# Reshaping a nanobody against ribonuclease P protein component 4

The target, ribonuclease P protein component 4 from a Candidatus Woesearchaeota archaeon: MARRNFDIKGIAKERIMELFKEAEKQFDKHSERSKQYVKISLRLAAKSGIRMPKEIRRSYCRNCKSYLVSGKNSKIRTRKGKLVVSCLVCGSHRRMILKPKV

The starting nanobody: EVQLLESGGGLVQPGGSLRLSCAASGRTFSNANMAWFRQAPGKERELVSEIVGGDMTHYADSVKGRFTISRDNSKNTLYLQMNSLKPEDTAVYYCNAGESFSDSGYEYWGQGTLVTVSS

Computed backbone of the complex, before any changes:
Amino acid sequence: MARRNFDIKGIAKERIMELFKEAEKQFDKHSERSKQYVKISLRLAAKSGIRMPKEIRRSYCRNCKSYLVSGKNSKIRTRKGKLVVSCLVCGSHRRMILKPKV
Amino acid sequence: EVQLLESGGGLVQPGGSLRLSCAASGRTFSNANMAWFRQAPGKERELVSEIVGGDMTHYADSVKGRFTISRDNSKNTLYLQMNSLKPEDTAVYYCNAGESFSDSGYEYWGQGTLVTVSS
Repeated sequence: MARRNFDIKGIAKERIMELFKEAEKQFDKHSERSKQYVKISLRLAAKSGIRMPKEIRRSYCRNCKSYLVSGKNSKIRTRKGKLVVSCLVCGSHRRMILKPKV
Repeated sequence: EVQLLESGGGLVQPGGSLRLSCAASGRTFSNANMAWFRQAPGKERELVSEIVGGDMTHYADSVKGRFTISRDNSKNTLYLQMNSLKPEDTAVYYCNAGESFSDSGYEYWGQGTLVTVSS
């Protein structure tokens, strides 16, 4: 039997990125499918022991798990050195504080 | 040192076009998030368009169909093609790159380039 080193965390990240691409494709016609892809991604990250990839962290709502598309169901702006992501589906806000590199 | 340098702003008549460029140096951003924000006088700086995960593009509703974000990885440069410009598009436009989240992530900002749409 072939044995190989298996990059479980790298594969999980790739799968999560694929799921978010599918969420994007389905958003206009099947927004509930897009939400389901976000939920699957969250479970995969938890099962694989990784955090959600930084690239998509502002593309979903932590509260209602909706896939977020800037300008349709979310709004992103800066205030006093913070990013503010507003989910227009459930009304929640997420504020992300940046720290300088030391 | 990472630097983002915007260019391409200027004065243009309604209905005109401009192409903004953001040349990045000090780091490769080929798979990073990159974005354009804008700030009109007296308003918050708001997202205009972004590339997420290297190839997913999002647009604010106010610019969808008129603006196109793109990236040339060989030049480490982000672009915003702005067509059918309206007076409402008047703002300072800022390039943004990197991660928006805490811990070891950093966001980088350019100095901004002014776009004025006026008769």

The site spans the target's helical residues M17, F20, K21 and E24, strand residues I76–R79, L83 and I97, and loops at K54–R58, Y67–K72 and L98–P100. All structures and binding effects here are computed, not measured.

Numbering is sequential along each chain, with no antibody scheme. Mutations are always in the binder, whose variable loops are CDR1, CDR2 and CDR3. Each variant is compared with the baseline, the best design so far.

## 1. What happens with V52L and S104G?

Predicted binding is weaker. In the baseline, V52 in CDR2 rests against target I56, while S104 in CDR3 grazes target K54. Leucine adds bulk and glycine adds flexibility, either of which might disturb the fit. The variant has no reliable modelled pose, so its contacts are unknown.

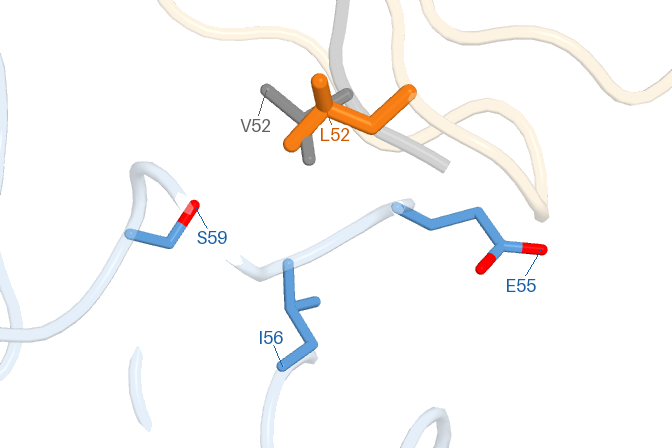
V52L near target E55, I56 and S59, with the old side chain gray, the new one orange and target residues blue. In every panel, a dashed line is a polar contact in that particular model; a bond that most other predictions lack is treated as absent in the text.

## 2. How do G105Q and E107D fare?

This CDR3 pair is predicted to be harmful. G105 only brushes target K99, whereas E107 forms a salt bridge with target R58 and lies against L83 and L98. Aspartate keeps the charge on a shorter arm, and glutamine restricts a flexible backbone. The placement becomes uncertain, and neither mutation can be singled out.

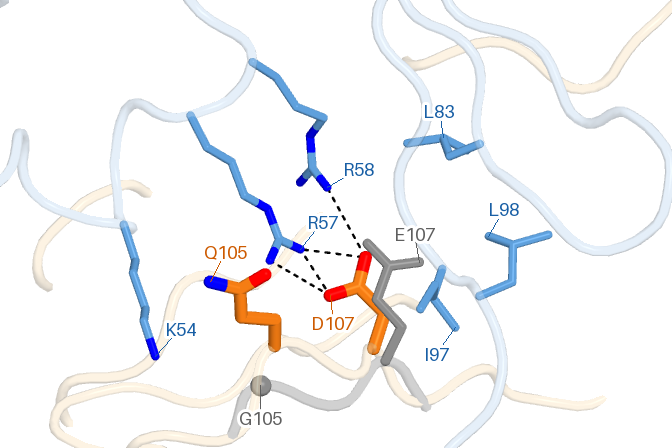
E107D and G105Q with target K54, R57, R58, L83, I97 and L98.

## 3. What do N96K and Y106F do?

They make predicted binding much weaker, with no dependable pose. Both lie in CDR3. N96 sits at the edge of target R58, where a lysine could meet charge repulsion. Y106 lies along target K99, P100 and K101, and phenylalanine keeps its ring but drops the hydroxyl.

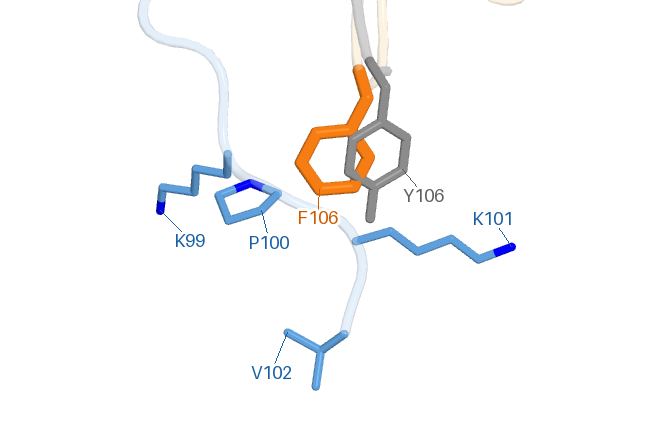
Y106F overlaid on the baseline pose, beside target K99, P100, K101 and V102.

## 4. What comes of V52F with Y59L?

These CDR2 mutations are predicted to be very harmful. Phenylalanine may be too large for the spot V52 fills against target I56. Leucine also replaces an aromatic ring that skims target S70 and G71. Without a trustworthy pose, crowding remains a guess.

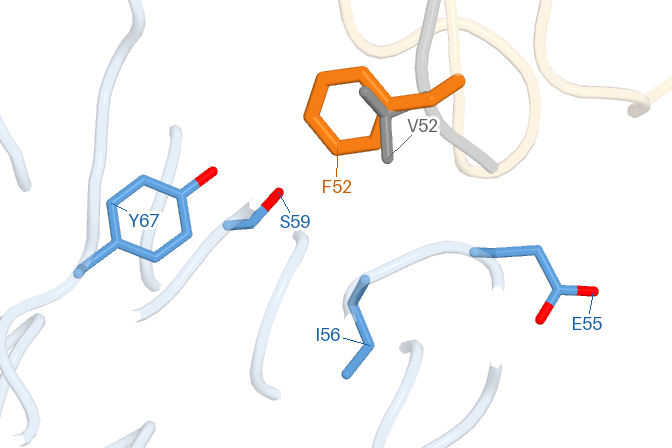
V52F near target E55, I56, S59 and Y67.

## 5. How does the combination E50D, F101R and Y106F perform?

Predicted binding is far weaker, and the binder finds no clear placement. E50 in CDR2 pairs with target R58 and hydrogen-bonds to S70, links that aspartate might struggle to reach. F101 in CDR3 lies against target R57, R58, R94 and M96, so arginine would bring positive charge to an already positive patch. Y106F again removes a hydroxyl.

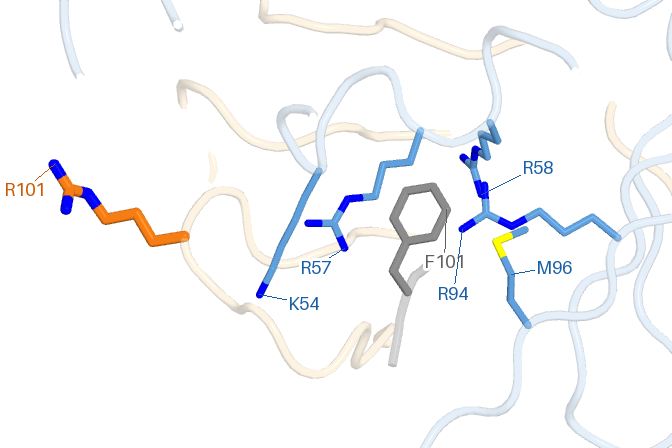
F101R superimposed on the baseline pose, with target K54, R57, R58, R94 and M96.

## 6. What is the effect of N31Y and F101V?

The predicted effect is harmful. N31 in CDR1 hardly meets target E55, and tyrosine needs more room. Valine offers much less surface than F101 spreads over the target's arginines and M96. Lost packing is plausible, though the pose is too uncertain to confirm it.

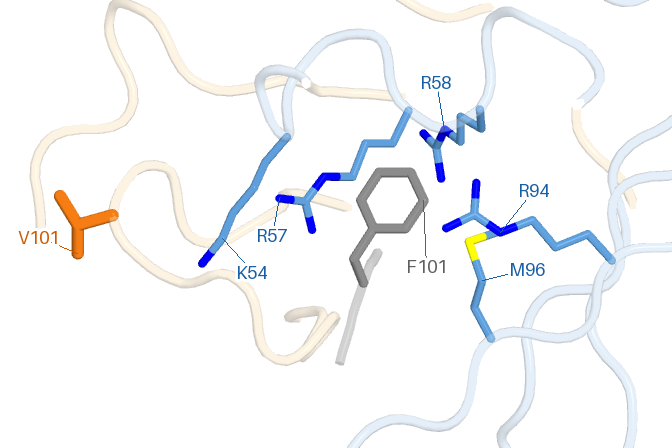
F101V placed on the baseline pose, near target R57, R58, R94 and M96.

## 7. What follows from V52L, G105L and Y106Q?

Much weaker predicted binding follows, and no convincing pose emerges. Leucines enlarge binder positions 52, beside target I56, and 105, beside target K99. Glutamine removes the flat ring lying along target K99–K101, a shape generally well suited to proline and lysine's carbon chain.

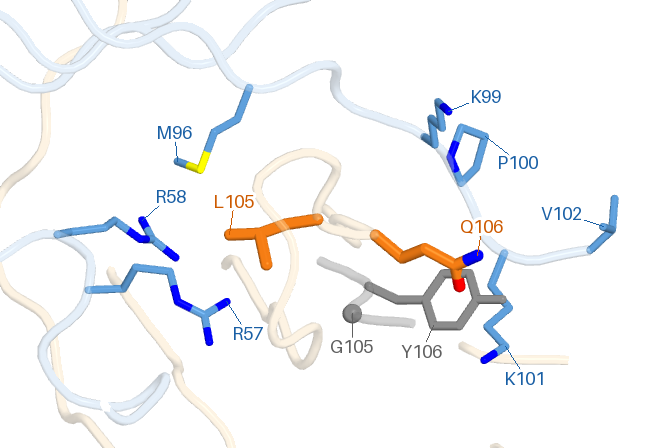
Y106Q and G105L with target R57, R58, M96 and K99–V102.

## 8. Where do V52N and E107I lead?

The variant is predicted to bind far more weakly. Asparagine puts a polar group beside hydrophobic target I56, and isoleucine cannot form E107's salt bridge to target R58. Both look like chemical mismatches, although no firm pose is available to check.

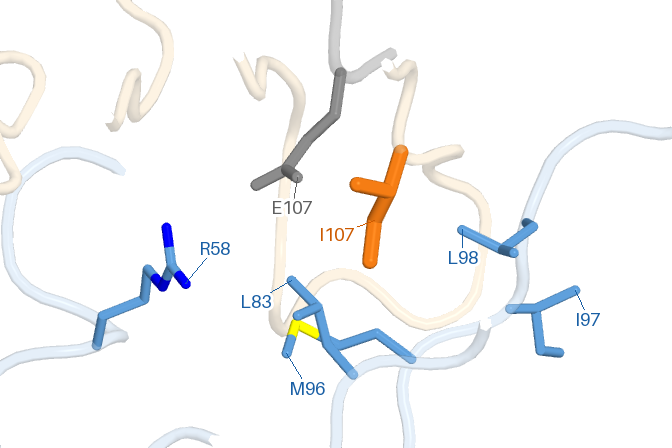
E107I near target R58, L83, M96, I97 and L98.

## 9. What about N33Y with D103W?

Together they are predicted to be highly harmful. N33 in CDR1 hydrogen-bonds to the backbone of target E55, a geometry the longer tyrosine is unlikely to reproduce. D103 in CDR3 has no lasting target contact, but tryptophan adds bulk and removes a charge. The resulting placement is unresolved.

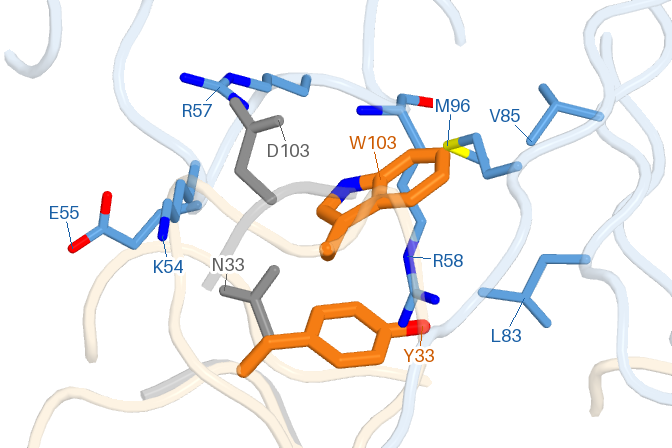
D103W and N33Y overlaid on the baseline pose, with target K54, E55, R57, R58, L83 and M96.

## 10. What do A35E and S104D bring?

Predicted binding becomes much weaker. A35 in CDR1 lightly touches target R58, as S104 does target K54, so acids might seem suitable partners. Yet no credible pose results. These faint contacts do not explain the loss, though glutamate may lack room at 35.

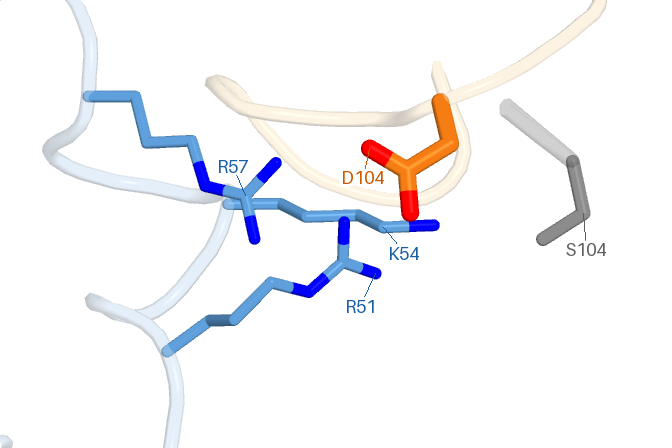
S104D laid over the baseline pose, near target R51, K54 and R57.

## 11. How do T57R, E99W and S102K turn out?

The trio is predicted to be harmful, leaving the pose in doubt. T57 in CDR2 grazes target E24. In CDR3, E99 rests on target K54, and S102 has no steady partner. All three mutations make the binder more positive, which may suit this basic target poorly.

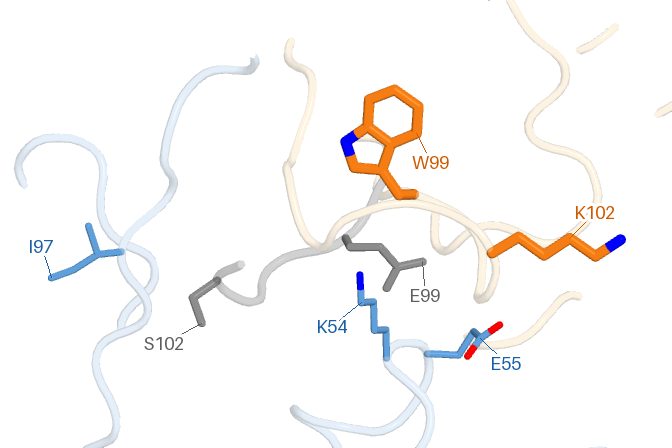
E99W and S102K superimposed on the baseline pose, with target K54, E55 and I97.

## 12. What results from G53R and E107D?

Predicted binding is much stronger, and this variant becomes the baseline. G53 in CDR2 scarcely reached target M17 and E55. Arginine now packs against both and against I56, and hydrogen-bonds to target S59, Y67 and the E55 backbone. D107 keeps contact with target L98 but loses L83 and the R58 salt bridge.

Elsewhere, binder M56 shifts from target K21 to E24, and binder H58 gains packing on target E24 and S70. Binder F101 leaves target R94, and a like-charge encounter between binder K64 and target K72 disappears. Filling the space at 53 is a plausible explanation, but neither mutation is tested alone.

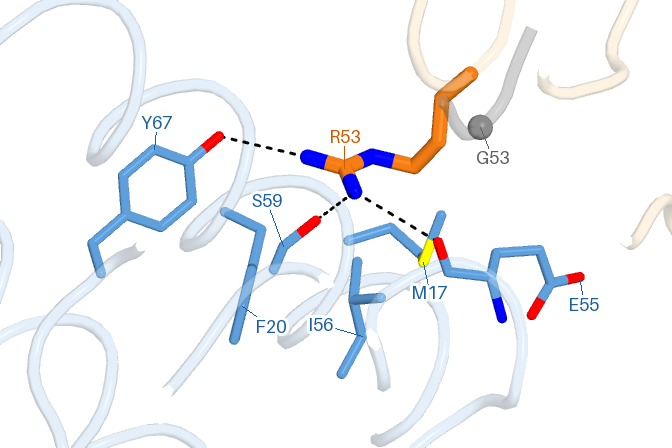
G53R among target M17, F20, E55, I56, S59 and Y67.

## 13. What changes with M56A and Y108Q?

The pair is predicted to be helpful, and both mutations join the baseline. Alanine at 56 in CDR2 still touches target E24, while position 108 in CDR3 has no steady contact before or after. Binder N33, R53 and S100 gain packing on target E55, F20 and K54 respectively, and binder H58 loses its packing on target E24. A smaller residue may let CDR2 settle, though the pair's effects cannot be separated.

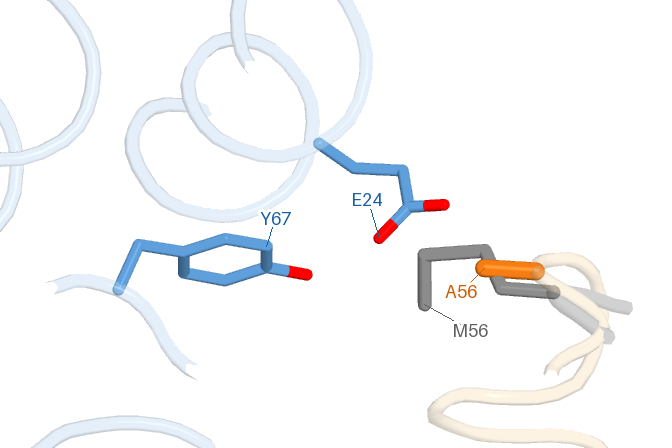
M56A beside target E24 and Y67.

## 14. How do D55F, A56S and H58F compare with the baseline?

Their predicted binding is far weaker, with no reliable placement. In CDR2, D55 brushes target K21, A56 touches target E24, and H58 hydrogen-bonds to that glutamate while resting on target V69 and S70. Serine adds polarity, and neither phenylalanine side chain can hydrogen-bond. Losing the histidine's bond is one possible cause.

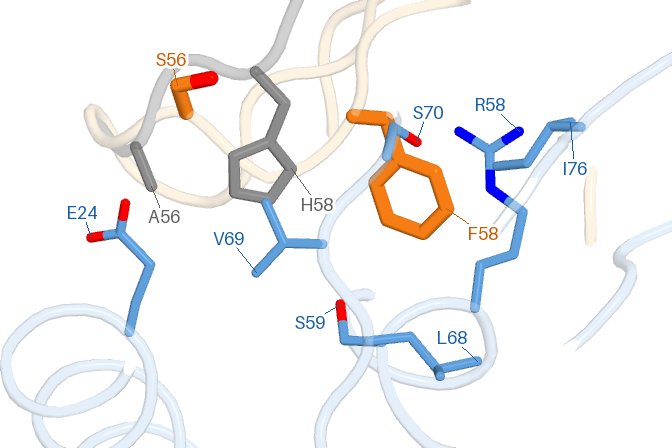
H58F and A56S near target E24, R58, S59, V69 and S70.

## 15. What happens when N33Y meets E50D?

The combination is predicted to be very harmful, and its pose is unclear. N33 hydrogen-bonds to the target E55 backbone, and E50 to target S70. Lengthening one side chain and shortening the other could break both bonds. Each mutation also appears in an earlier weaker variant, always with others.

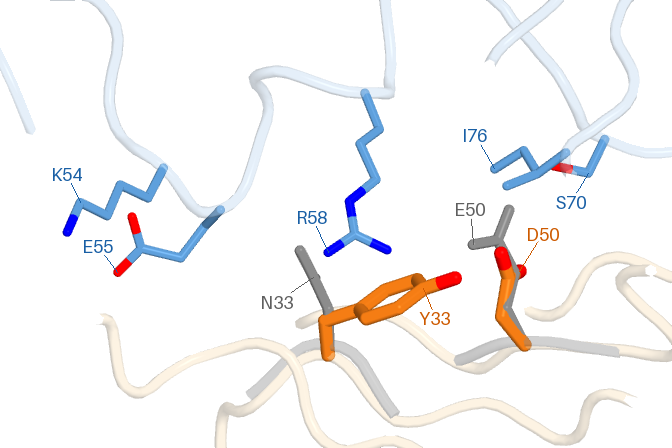
N33Y and E50D overlaid on the baseline pose, with target K54, E55, R58, S70 and I76.

## 16. What is the outcome of R53N, G98D and Y106E?

Predicted binding is greatly weakened, with no settled pose. Asparagine is probably too short to cover target M17, F20, E55 and I56 as R53 does. Glutamate replaces the ring now lying along target I97–P100, and aspartate adds bulk at G98 in CDR3, next to target R58. Any charge attraction seems insufficient to compensate.

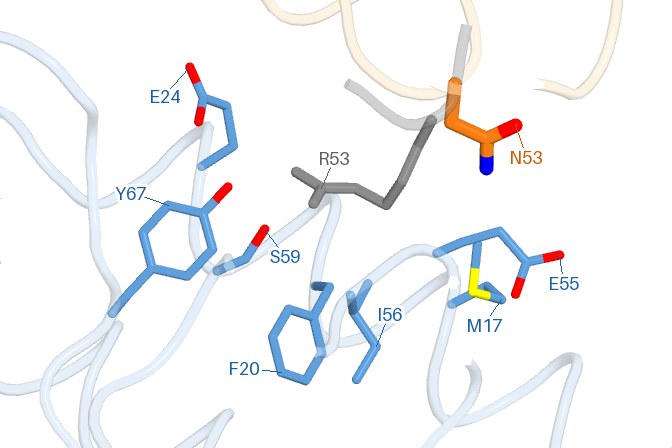
R53N placed on the baseline pose, among target M17, F20, E24, E55, I56, S59 and Y67.

## 17. What do R53M, D55Y and Y106W produce?

They produce stronger predicted binding, and all three are kept. M53 gives up arginine's hydrogen bonds and its contact with target E55, but packs against target M17, F20, K21 and I56, a largely hydrophobic surface suited to methionine. Where D55 only grazed target K21, Y55 hydrogen-bonds to its backbone and rests on target K21 and E24. W106 covers the same target stretch, I97–P100, with a larger ring. The gain belongs to the trio as a whole.

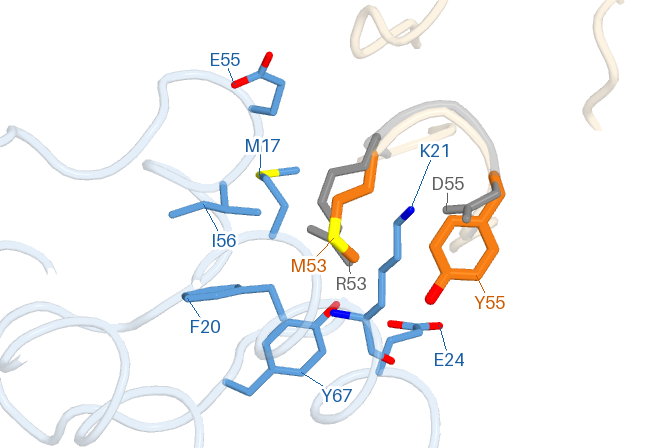
R53M and D55Y with target M17, F20, K21, E24, E55, I56 and Y67.

## What does this target want from a binder?

The best design overall comes from variant 17: EVQLLESGGGLVQPGGSLRLSCAASGRTFSNANMAWFRQAPGKERELVSEIVMGYATHYADSVKGRFTISRDNSKNTLYLQMNSLKPEDTAVYYCNAGESFSDSGWDQWGQGTLVTVSS

It carries G53M, D55Y, M56A, Y106W, E107D and Y108Q. Its predicted binding is much stronger than the starting nanobody's, and its modelled interface is well defined.

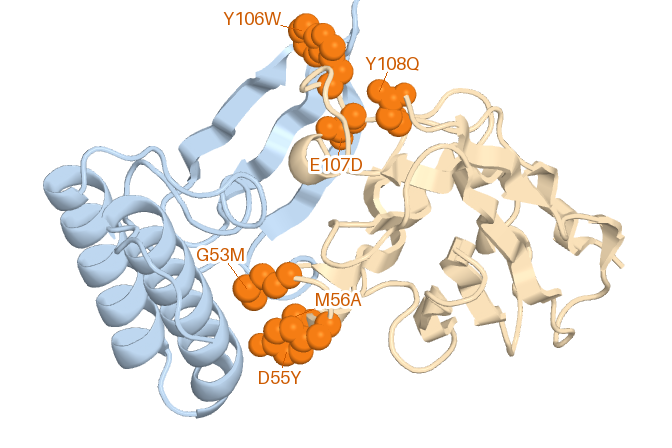
The final complex, with the target pale blue, the binder pale orange and side chains that differ from the start shown as orange spheres.

In CDR2, the predictions favor a long side chain at 53 against target M17, F20 and I56, a hydrogen-bonding ring at 55 by target K21, and a small residue at 56. In CDR3, they favor a large aromatic with a polar group at 106, along target I97–P100, and an acid at 107. In the final model, D107 forms a salt bridge with target R58.

They also favor keeping the polar links from binder N33 to the target E55 backbone, binder E50 to target S70, and binder H58 to target E24. The framework carries much of the interface too. Its R45 and L47 make backbone hydrogen bonds with target T78 and I76, its F37 and W109 supply hydrophobic packing, and its E44 and E1 pair with target R77, R79 and K99.

The predictions disfavor variants that replace V52 or F101, remove the ring or its polar group at 106, or add charges merely because an opposite charge is nearby. Every variant combines mutations, so these preferences for single positions remain inferences.